User: The target is the WYL domain-containing protein from Alphaproteobacteria.
Target sequence: MTFYTIKEAIRAGCRLKLSLPDSERIVEPHVLGRDRRGKTLLRAYQVSGPADDGAPWKVFDVDRIEHAVENGGRFDHPRPGYRPNDRSMTGGIIERL
Starting antibody Fv, H: heavy and L: light, each chain numbered sequentially: VH: EVQLQQSGPELVKPGASVKISCKASGYDFIRSEIHWVKQSHGKSLEWVGYTRAVFNTVGYNQKFKSKATLTLDNSSRTAYMELRSLTSEDSAVYYCVRDWNSIFSGDKFYWGQGTTLTVSS VL: DIKMTQSPSSMYASLGERVTITCKASQGIDNDVSWFQQKPGKSPKTLIYRASNLKDGVPSRFSGSGSGQDYSLTISSLEYEDMGIYYCLQDFTPPYTFGAGTKLELK

The predicted pose of the binder on its target:
Amino acid sequence: MTFYTIKEAIRAGCRLKLSLPDSERIVEPHVLGRDRRGKTLLRAYQVSGPADDGAPWKVFDVDRIEHAVENGGRFDHPRPGYRPNDRSMTGGIIERL
Amino acid sequence: EVQLQQSGPELVKPGASVKISCKASGYDFIRSEIHWVKQSHGKSLEWVGYTRAVFNTVGYNQKFKSKATLTLDNSSRTAYMELRSLTSEDSAVYYCVRDWNSIFSGDKFYWGQGTTLTVSS
Amino acid sequence: DIKMTQSPSSMYASLGERVTITCKASQGIDNDVSWFQQKPGKSPKTLIYRASNLKDGVPSRFSGSGSGQDYSLTISSLEYEDMGIYYCLQDFTPPYTFGAGTKLELK
Repeated sequence: MTFYTIKEAIRAGCRLKLSLPDSERIVEPHVLGRDRRGKTLLRAYQVSGPADDGAPWKVFDVDRIEHAVENGGRFDHPRPGYRPNDRSMTGGIIERL
Repeated sequence: EVQLQQSGPELVKPGASVKISCKASGYDFIRSEIHWVKQSHGKSLEWVGYTRAVFNTVGYNQKFKSKATLTLDNSSRTAYMELRSLTSEDSAVYYCVRDWNSIFSGDKFYWGQGTTLTVSS
Repeated sequence: DIKMTQSPSSMYASLGERVTITCKASQGIDNDVSWFQQKPGKSPKTLIYRASNLKDGVPSRFSGSGSGQDYSLTISSLEYEDMGIYYCLQDFTPPYTFGAGTKLELK
């Protein structure tokens, strides 16, 4: 459910509200893939939520996302710094913009 | 009503190129992808690649990357597949297939009527 | 690339019989499986998407099930109009790949 929602939001260019155990955030999902061990990762640009630094690019462990829902509409372009060939996705890219 | 109308059958000589069109109507074009599928006589279906209107993304099966060029004209809601350096191995029925984004519609895969390509000397 | 191993390659069945066709993926595909029916001379018709969702307008005798690598299409009671070739497809990640097909013939 969460995995499929994220995958389809990337295809549609839609923002997501992600609920994690201790926080919520709104992100623009860019790349969904896996690391070498098969862990599912989401590369996303955070547009609101915890302001713990000035680093809007985040990588999420999809298994730790409790809920993902459409929120905040669509984004018009990939964010600056988007890398379609995300090197952290060493287990393969599942979906990208 | 959703329609995918493909261009008509093609009979061509080896070495030529052909451009097959797939015109879409009756849906939100920006929320979908157009995929291309090859069906050879006596063989299963092979995915060629896709075009996605969002961010103008194009993706290929590496098997077809040197053979096919996929393009999308958003203004006319038409997807194109160009096949080049044709050989008899390229003779097949080619389908365009619309894949809806299920977040918005929940509906998946609508197949065009197919375009028969015959490459003969 | 993800291989979809479909079985059987062909089968005969009687009217009213319960029919099951299987596809095994070479890796987990998180239910991103679709099933298609193709009648002679026609384009494929979508039956099932995301492993178990019945496409609008498809008779309820069709159903899909499975998870991980193992997926099935079931026809609860075979009818004359169900003859044709059935294909599975993984749309988990490109390149998308089809099963080799199952030819279903009336006994």
Both the structures and the verdicts on binding here are computed; none of them is a measurement. The first design makes one substitution in CDR-L1: D to K at position L:30. How does it compare with the starting antibody?

Advisor: The substitution is predicted to stabilize the complex, so L:K30 joins the reference. L:D30 packs against target F3, and L:K30 keeps that contact while reversing the charge. Elsewhere, L:K30's arrival coincides with the loss of a hydrogen bond from H:S102 to target Y4, and H:E33 now sits near target E95, a like charge. The listed contacts don't explain the gain.

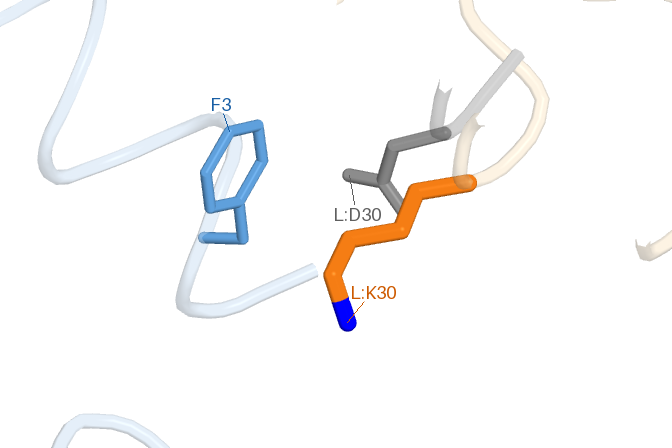
D to K at position L:30, with the old side chain in gray, the new one in orange and target F3 in blue. In every panel, a dashed line is a polar contact in that particular model; only those that persist from model to model count as bonds in the text.

User: Next, two substitutions together: W to Y at position H:100 in CDR-H3, and T to G at position L:93 in CDR-L3. What happens?

Advisor: The pair ranks better than the reference and is carried forward. Both positions lie at the edge of the interface. H:W100 has slight contact with target E8 and R11, and H:Y100 keeps only the touch on R11. L:T93 and L:G93 alike graze target I93 and I94. Such small differences don't account for the gain, and the two substitutions can't be separated.

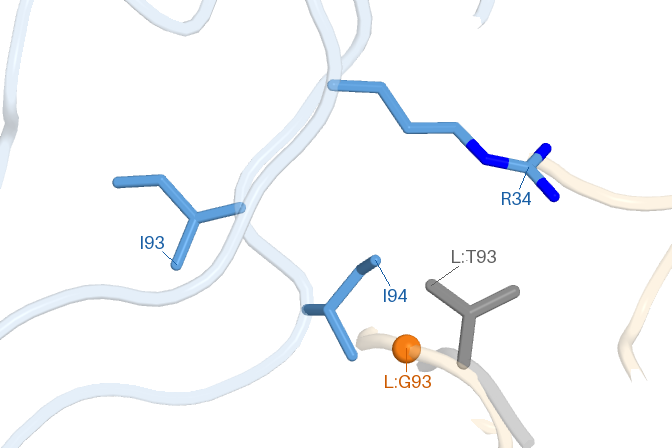
T to G at position L:93, near target R34, I93 and I94.

User: Now CDR-H2 changes twice: V to I at position H:54 and F to G at position H:55. Is that an improvement?

Advisor: No, predicted affinity decreases sharply, and the reference stands. In the reference, H:V54 packs on target A12, while H:F55 covers G13, F75, D76, H77, P78 and L97. The altered complex has no reliable predicted placement, so its new contacts can't be read. A likely factor is that glycine has no side chain to replace the broad aromatic surface of H:F55, though H:I54 changes at the same time and may contribute.

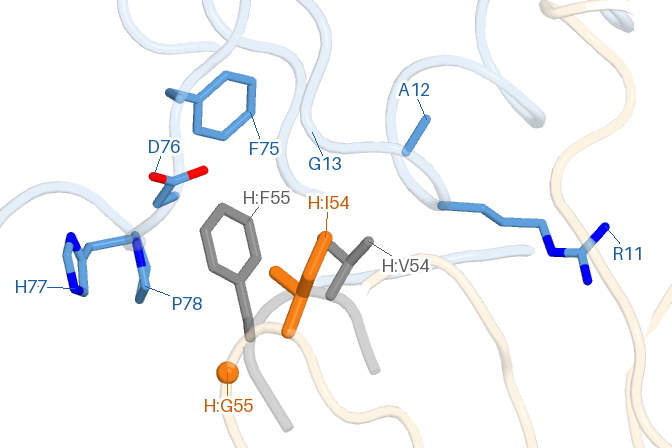
F to G at position H:55 and V to I at position H:54, near target R11, A12, G13, F75, D76, H77 and P78.

User: What if position H:54 goes from V to E instead, along with G to R at position L:93?

Advisor: This design is computed to be highly unfavorable against the reference, which is kept. H:V54 gives a small apolar contact with target A12, and L:G93 lies loosely beside I93 and I94. Again the model offers no dependable arrangement for the new side chains. Perhaps a charged glutamate suits the contact with alanine poorly, but the arginine arrives with it, so the blame can't be assigned.

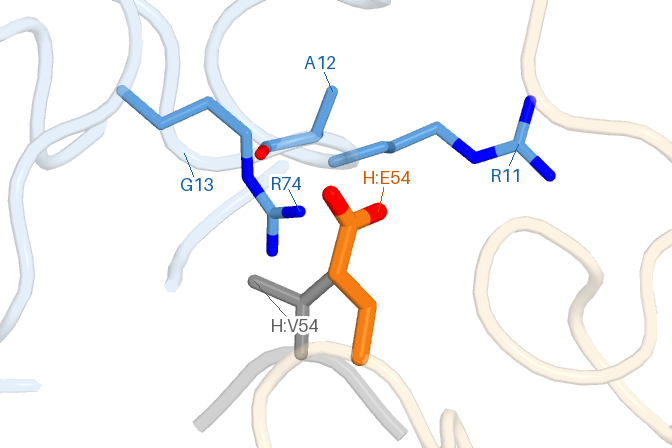
V to E at position H:54, laid onto the earlier design's pose, near target R11, A12, G13 and R74.

User: Consider a single substitution in CDR-H1, E to M at position H:33. Does it help?

Advisor: The predicted effect is strongly negative, so H:E33 remains in the reference. H:E33 forms a salt bridge with target R11, though it also lies near E95, a like charge. H:M33 still packs on R11 and escapes the clash of charges with E95, but it can't form the salt bridge. As this substitution stands alone, the loss belongs to it, and the missing negative charge is the probable reason. New contacts from H:R31 to A12 and R74 don't compensate.

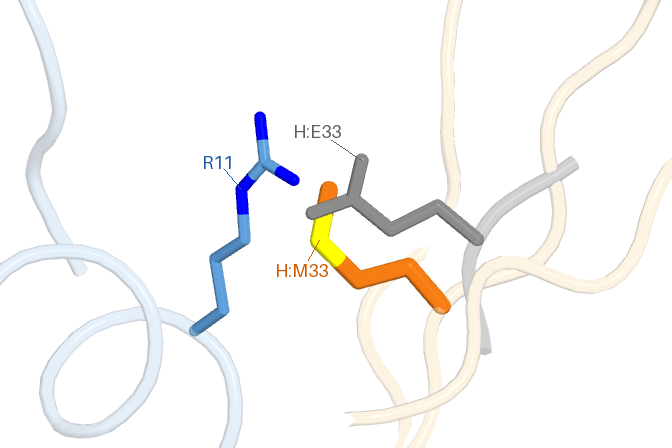
E to M at position H:33, beside target R11.

User: The next design combines Y to T at position H:50 in CDR-H2 with D to A at position H:99 in CDR-H3. Better or worse?

Advisor: Much worse in predicted ranking, and the reference is unchanged. H:D99 bonds to target R11 twice over, through a salt bridge and through its backbone; H:A99 has no lasting contact with the target. H:Y50 only brushes E95, and H:T50 loses even that. Removing the acid that faces R11 plausibly costs the most, but the paired change leaves this unproven. H:K108 does pick up a salt bridge with target E8, without rescuing the design.

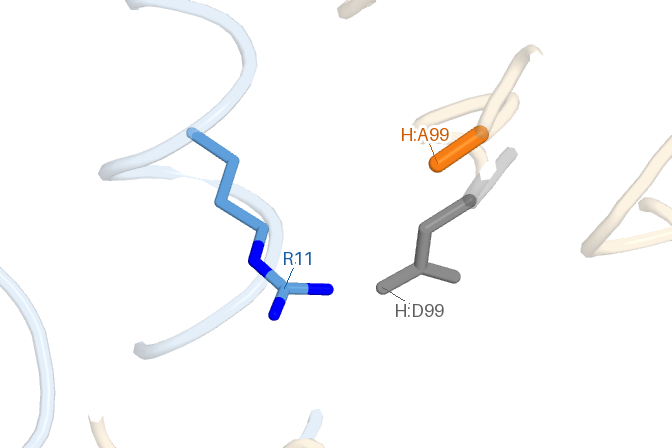
D to A at position H:99, beside target R11.

User: Suppose H:D99 becomes a polar residue, D to T at position H:99, while CDR-L3 takes F to D at position L:92?

Advisor: This pair is predicted to destabilize the complex severely, and neither substitution is kept. H:T99 retains a hydrogen bond to target R11 but not the salt bridge. L:F92 packs on F3, R34 and I94 and bonds through its backbone to K7; L:D92 trades all of this for a salt bridge with R34. One inference is that a charged side chain fits poorly where apolar F3 and I94 were covered. Either substitution could be responsible.

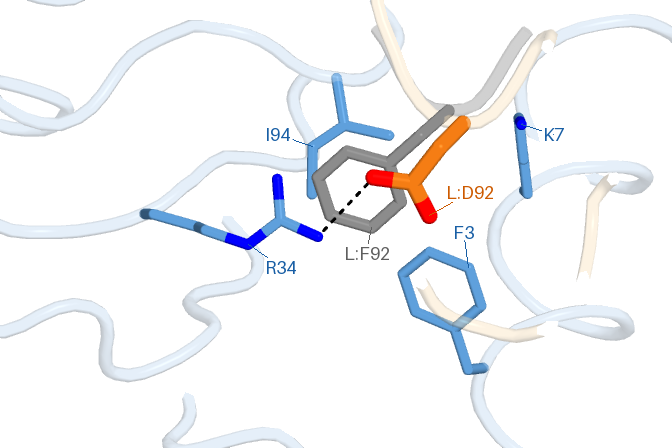
F to D at position L:92, near target F3, K7, R34 and I94.

User: How about a milder change at position H:55, F to Y, together with K to L at position L:30?

Advisor: Predicted affinity drops heavily, leaving the reference as it was. H:F55 makes the wide apolar contact described earlier, and L:K30 packs on target F3 with a backbone hydrogen bond to Y4. No trustworthy pose emerges for the new pair, so the contacts can't show why it fails. Tyrosine's added hydroxyl may be unwelcome in the space phenylalanine fills, but the loss of the lysine is an equally open explanation.

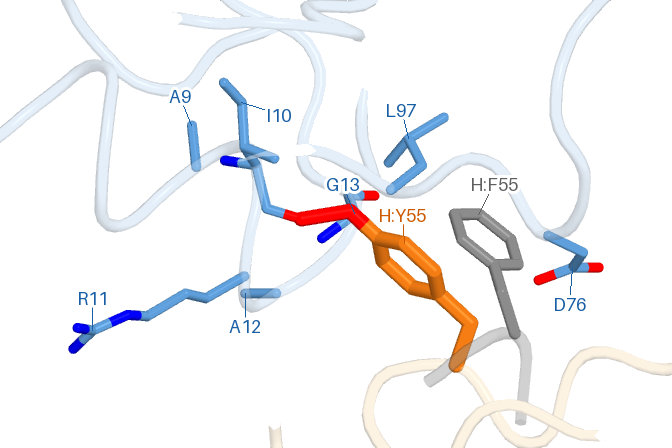
F to Y at position H:55, near target A9, I10, R11, A12, G13, D76 and L97.

User: Returning to position L:92, what does F to L do by itself?

Advisor: It is computed to be neutral, ranking about level with the reference, so L:F92 stays. L:L92 still packs on target F3 and I94 and keeps the backbone hydrogen bond to K7, giving up only the contact with R34. Leucine is apolar like phenylalanine, which probably explains why the exchange is tolerated.

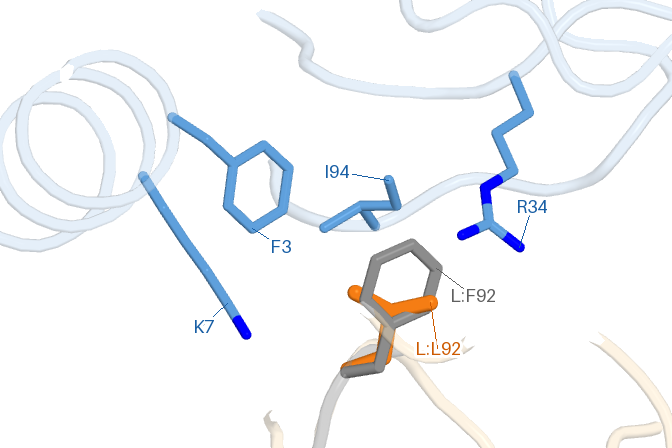
F to L at position L:92, near target F3, K7, R34 and I94.

User: And E to S at position H:33 with N to F at position H:101 in CDR-H3?

Advisor: The design ranks worse than the reference, plainly though not drastically, and is set aside. H:S33 makes no stable contact, so its salt bridge with target R11 is gone. H:F101 shifts from packing on E8 to packing on R11 and A12. L:D91 gains a salt bridge with R11, which may soften the loss of the acid at position H:33. The share owed to H:F101 is unknown.

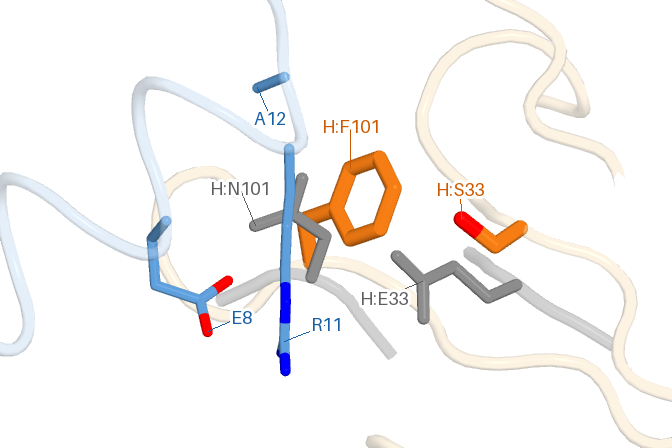
N to F at position H:101 and E to S at position H:33, near target E8, R11 and A12.

User: What about two changes in CDR-H1, I to G at position H:30 and E to L at position H:33?

Advisor: The predicted effect is strongly negative, and the reference holds. H:I30 merely grazes target R74, and H:G30 makes no steady contact. H:L33 packs on R11 but has no charge to pair with it. The salt bridge from H:R52 to E95 disappears too. Losing both charge pairs fits the result, although H:G30 may add to it.

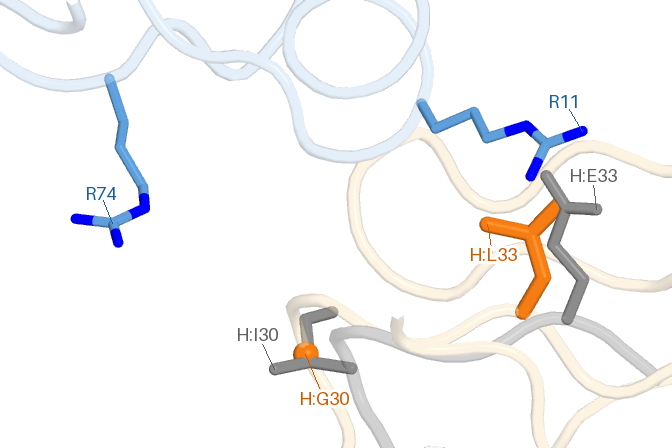
E to L at position H:33 and I to G at position H:30, near target R11 and R74.

User: Try N to H at position H:101, with N to V at position L:31 in CDR-L1.

Advisor: Nothing much changes: the design is predicted to bind about as well as the reference, which isn't replaced. H:H101 packs on target R11 and A12 instead of E8, while L:V31 packs on Y4 and adds a backbone hydrogen bond to it. Against that, the backbone bond from H:S102 to E8 and the packing of L:P94 on I94 are lost. Gains and losses may roughly cancel.

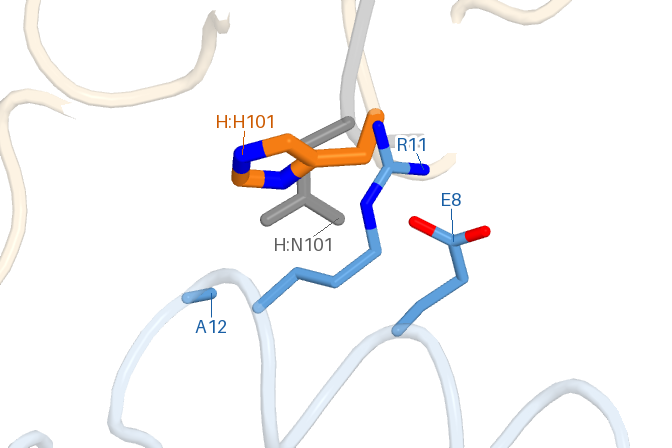
N to H at position H:101, near target E8, R11 and A12.

User: Does V to G at position H:58, in CDR-H2, matter?

Advisor: Hardly, since it ranks level with the reference, and H:V58 is retained. What this residue gives the interface is a hydrogen bond from its backbone to target R96, and H:G58 makes the same bond. The valine side chain has no listed contact to lose, which likely explains the neutral result.

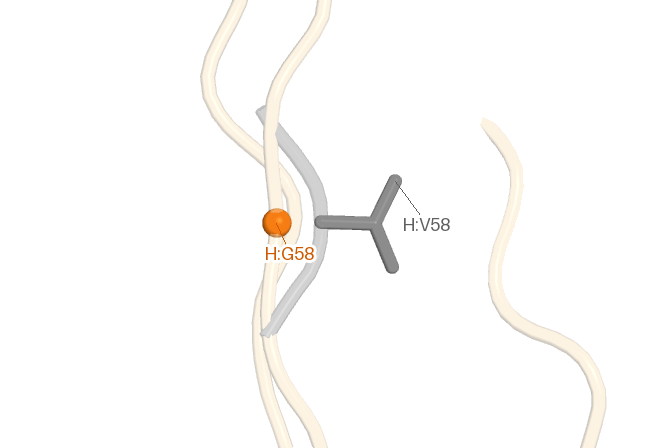
V to G at position H:58, with no target residue close enough to be drawn.

User: Now E to D at position H:33, paired with G to M at position L:93?

Advisor: This pair is predicted to stabilize the complex, and both substitutions enter the reference. H:D33 keeps the salt bridge with target R11 but is no longer listed near E95. L:M93 packs on G92 and I94, where L:G93 had only slight contact. A retained acid and added apolar packing both suit the gain, but their shares are unresolved. It comes despite lost contacts from H:F55 to P78, H:T57 to L97 and H:V58 to R96.

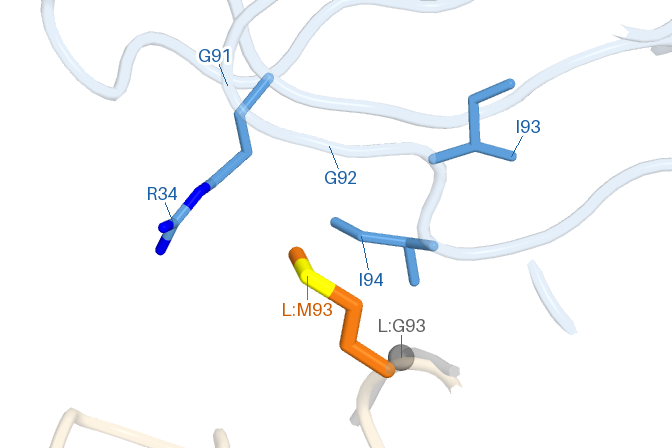
G to M at position L:93, near target R34, G91, G92, I93 and I94.

User: From that reference, what does I to W at position H:103 in CDR-H3 do?

Advisor: The outcome is about even, so H:I103 stays. H:I103 lightly touches target T5, E8 and E70; H:W103 packs on E8, A9, C14 and E70. The larger aromatic side chain gains contact, yet predicted affinity doesn't follow, and the contacts don't show why.

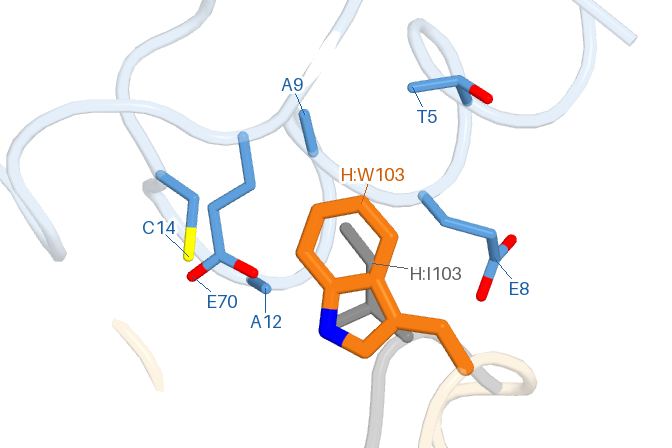
I to W at position H:103, near target T5, E8, A9, A12, C14 and E70.

User: Which design is best overall, and what does this target want from a binder?

Advisor: The best is the one with H:D33, H:Y100, L:K30 and L:M93, predicted to rank far better than the start.
Final sequence: VH: EVQLQQSGPELVKPGASVKISCKASGYDFIRSDIHWVKQSHGKSLEWVGYTRAVFNTVGYNQKFKSKATLTLDNSSRTAYMELRSLTSEDSAVYYCVRDYNSIFSGDKFYWGQGTTLTVSS VL: DIKMTQSPSSMYASLGERVTITCKASQGIKNDVSWFQQKPGKSPKTLIYRASNLKDGVPSRFSGSGSGQDYSLTISSLEYEDMGIYYCLQDFMPPYTFGAGTKLELK

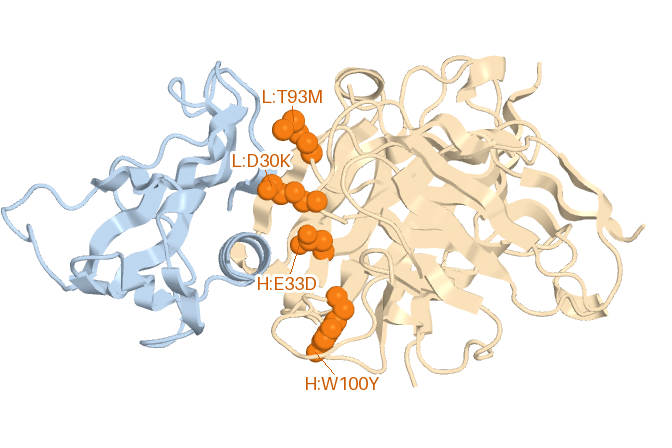
The whole final complex, with the target in pale blue, the binder in pale orange and the side chains that differ from the start as orange spheres.

The predictions favor acids facing target R11. At position H:33, M alone is heavily penalized, S and L also fail in pairs, and D is accepted alongside L:M93. At position H:99, A and T both fare badly, though never alone, so keeping D is the safer choice.

They also favor keeping H:F55 over G13, F75, D76, H77 and L97, and H:V54 against A12. Every replacement tried there fails, but always in company. Position L:92 wants an apolar side chain for F3 and I94: L serves about as well as F, while D appears in a failed pair. At position L:93, M adds packing on I94, whereas R belongs to a failed design.

H:R52 with target E95, and L:D32 with target K7, form salt bridges worth preserving, though neither residue was varied. Positions H:58 and H:103 look tolerant of the changes tried. Above all, avoid removing the negative charge opposite R11, and be wary of putting charge into the apolar contacts.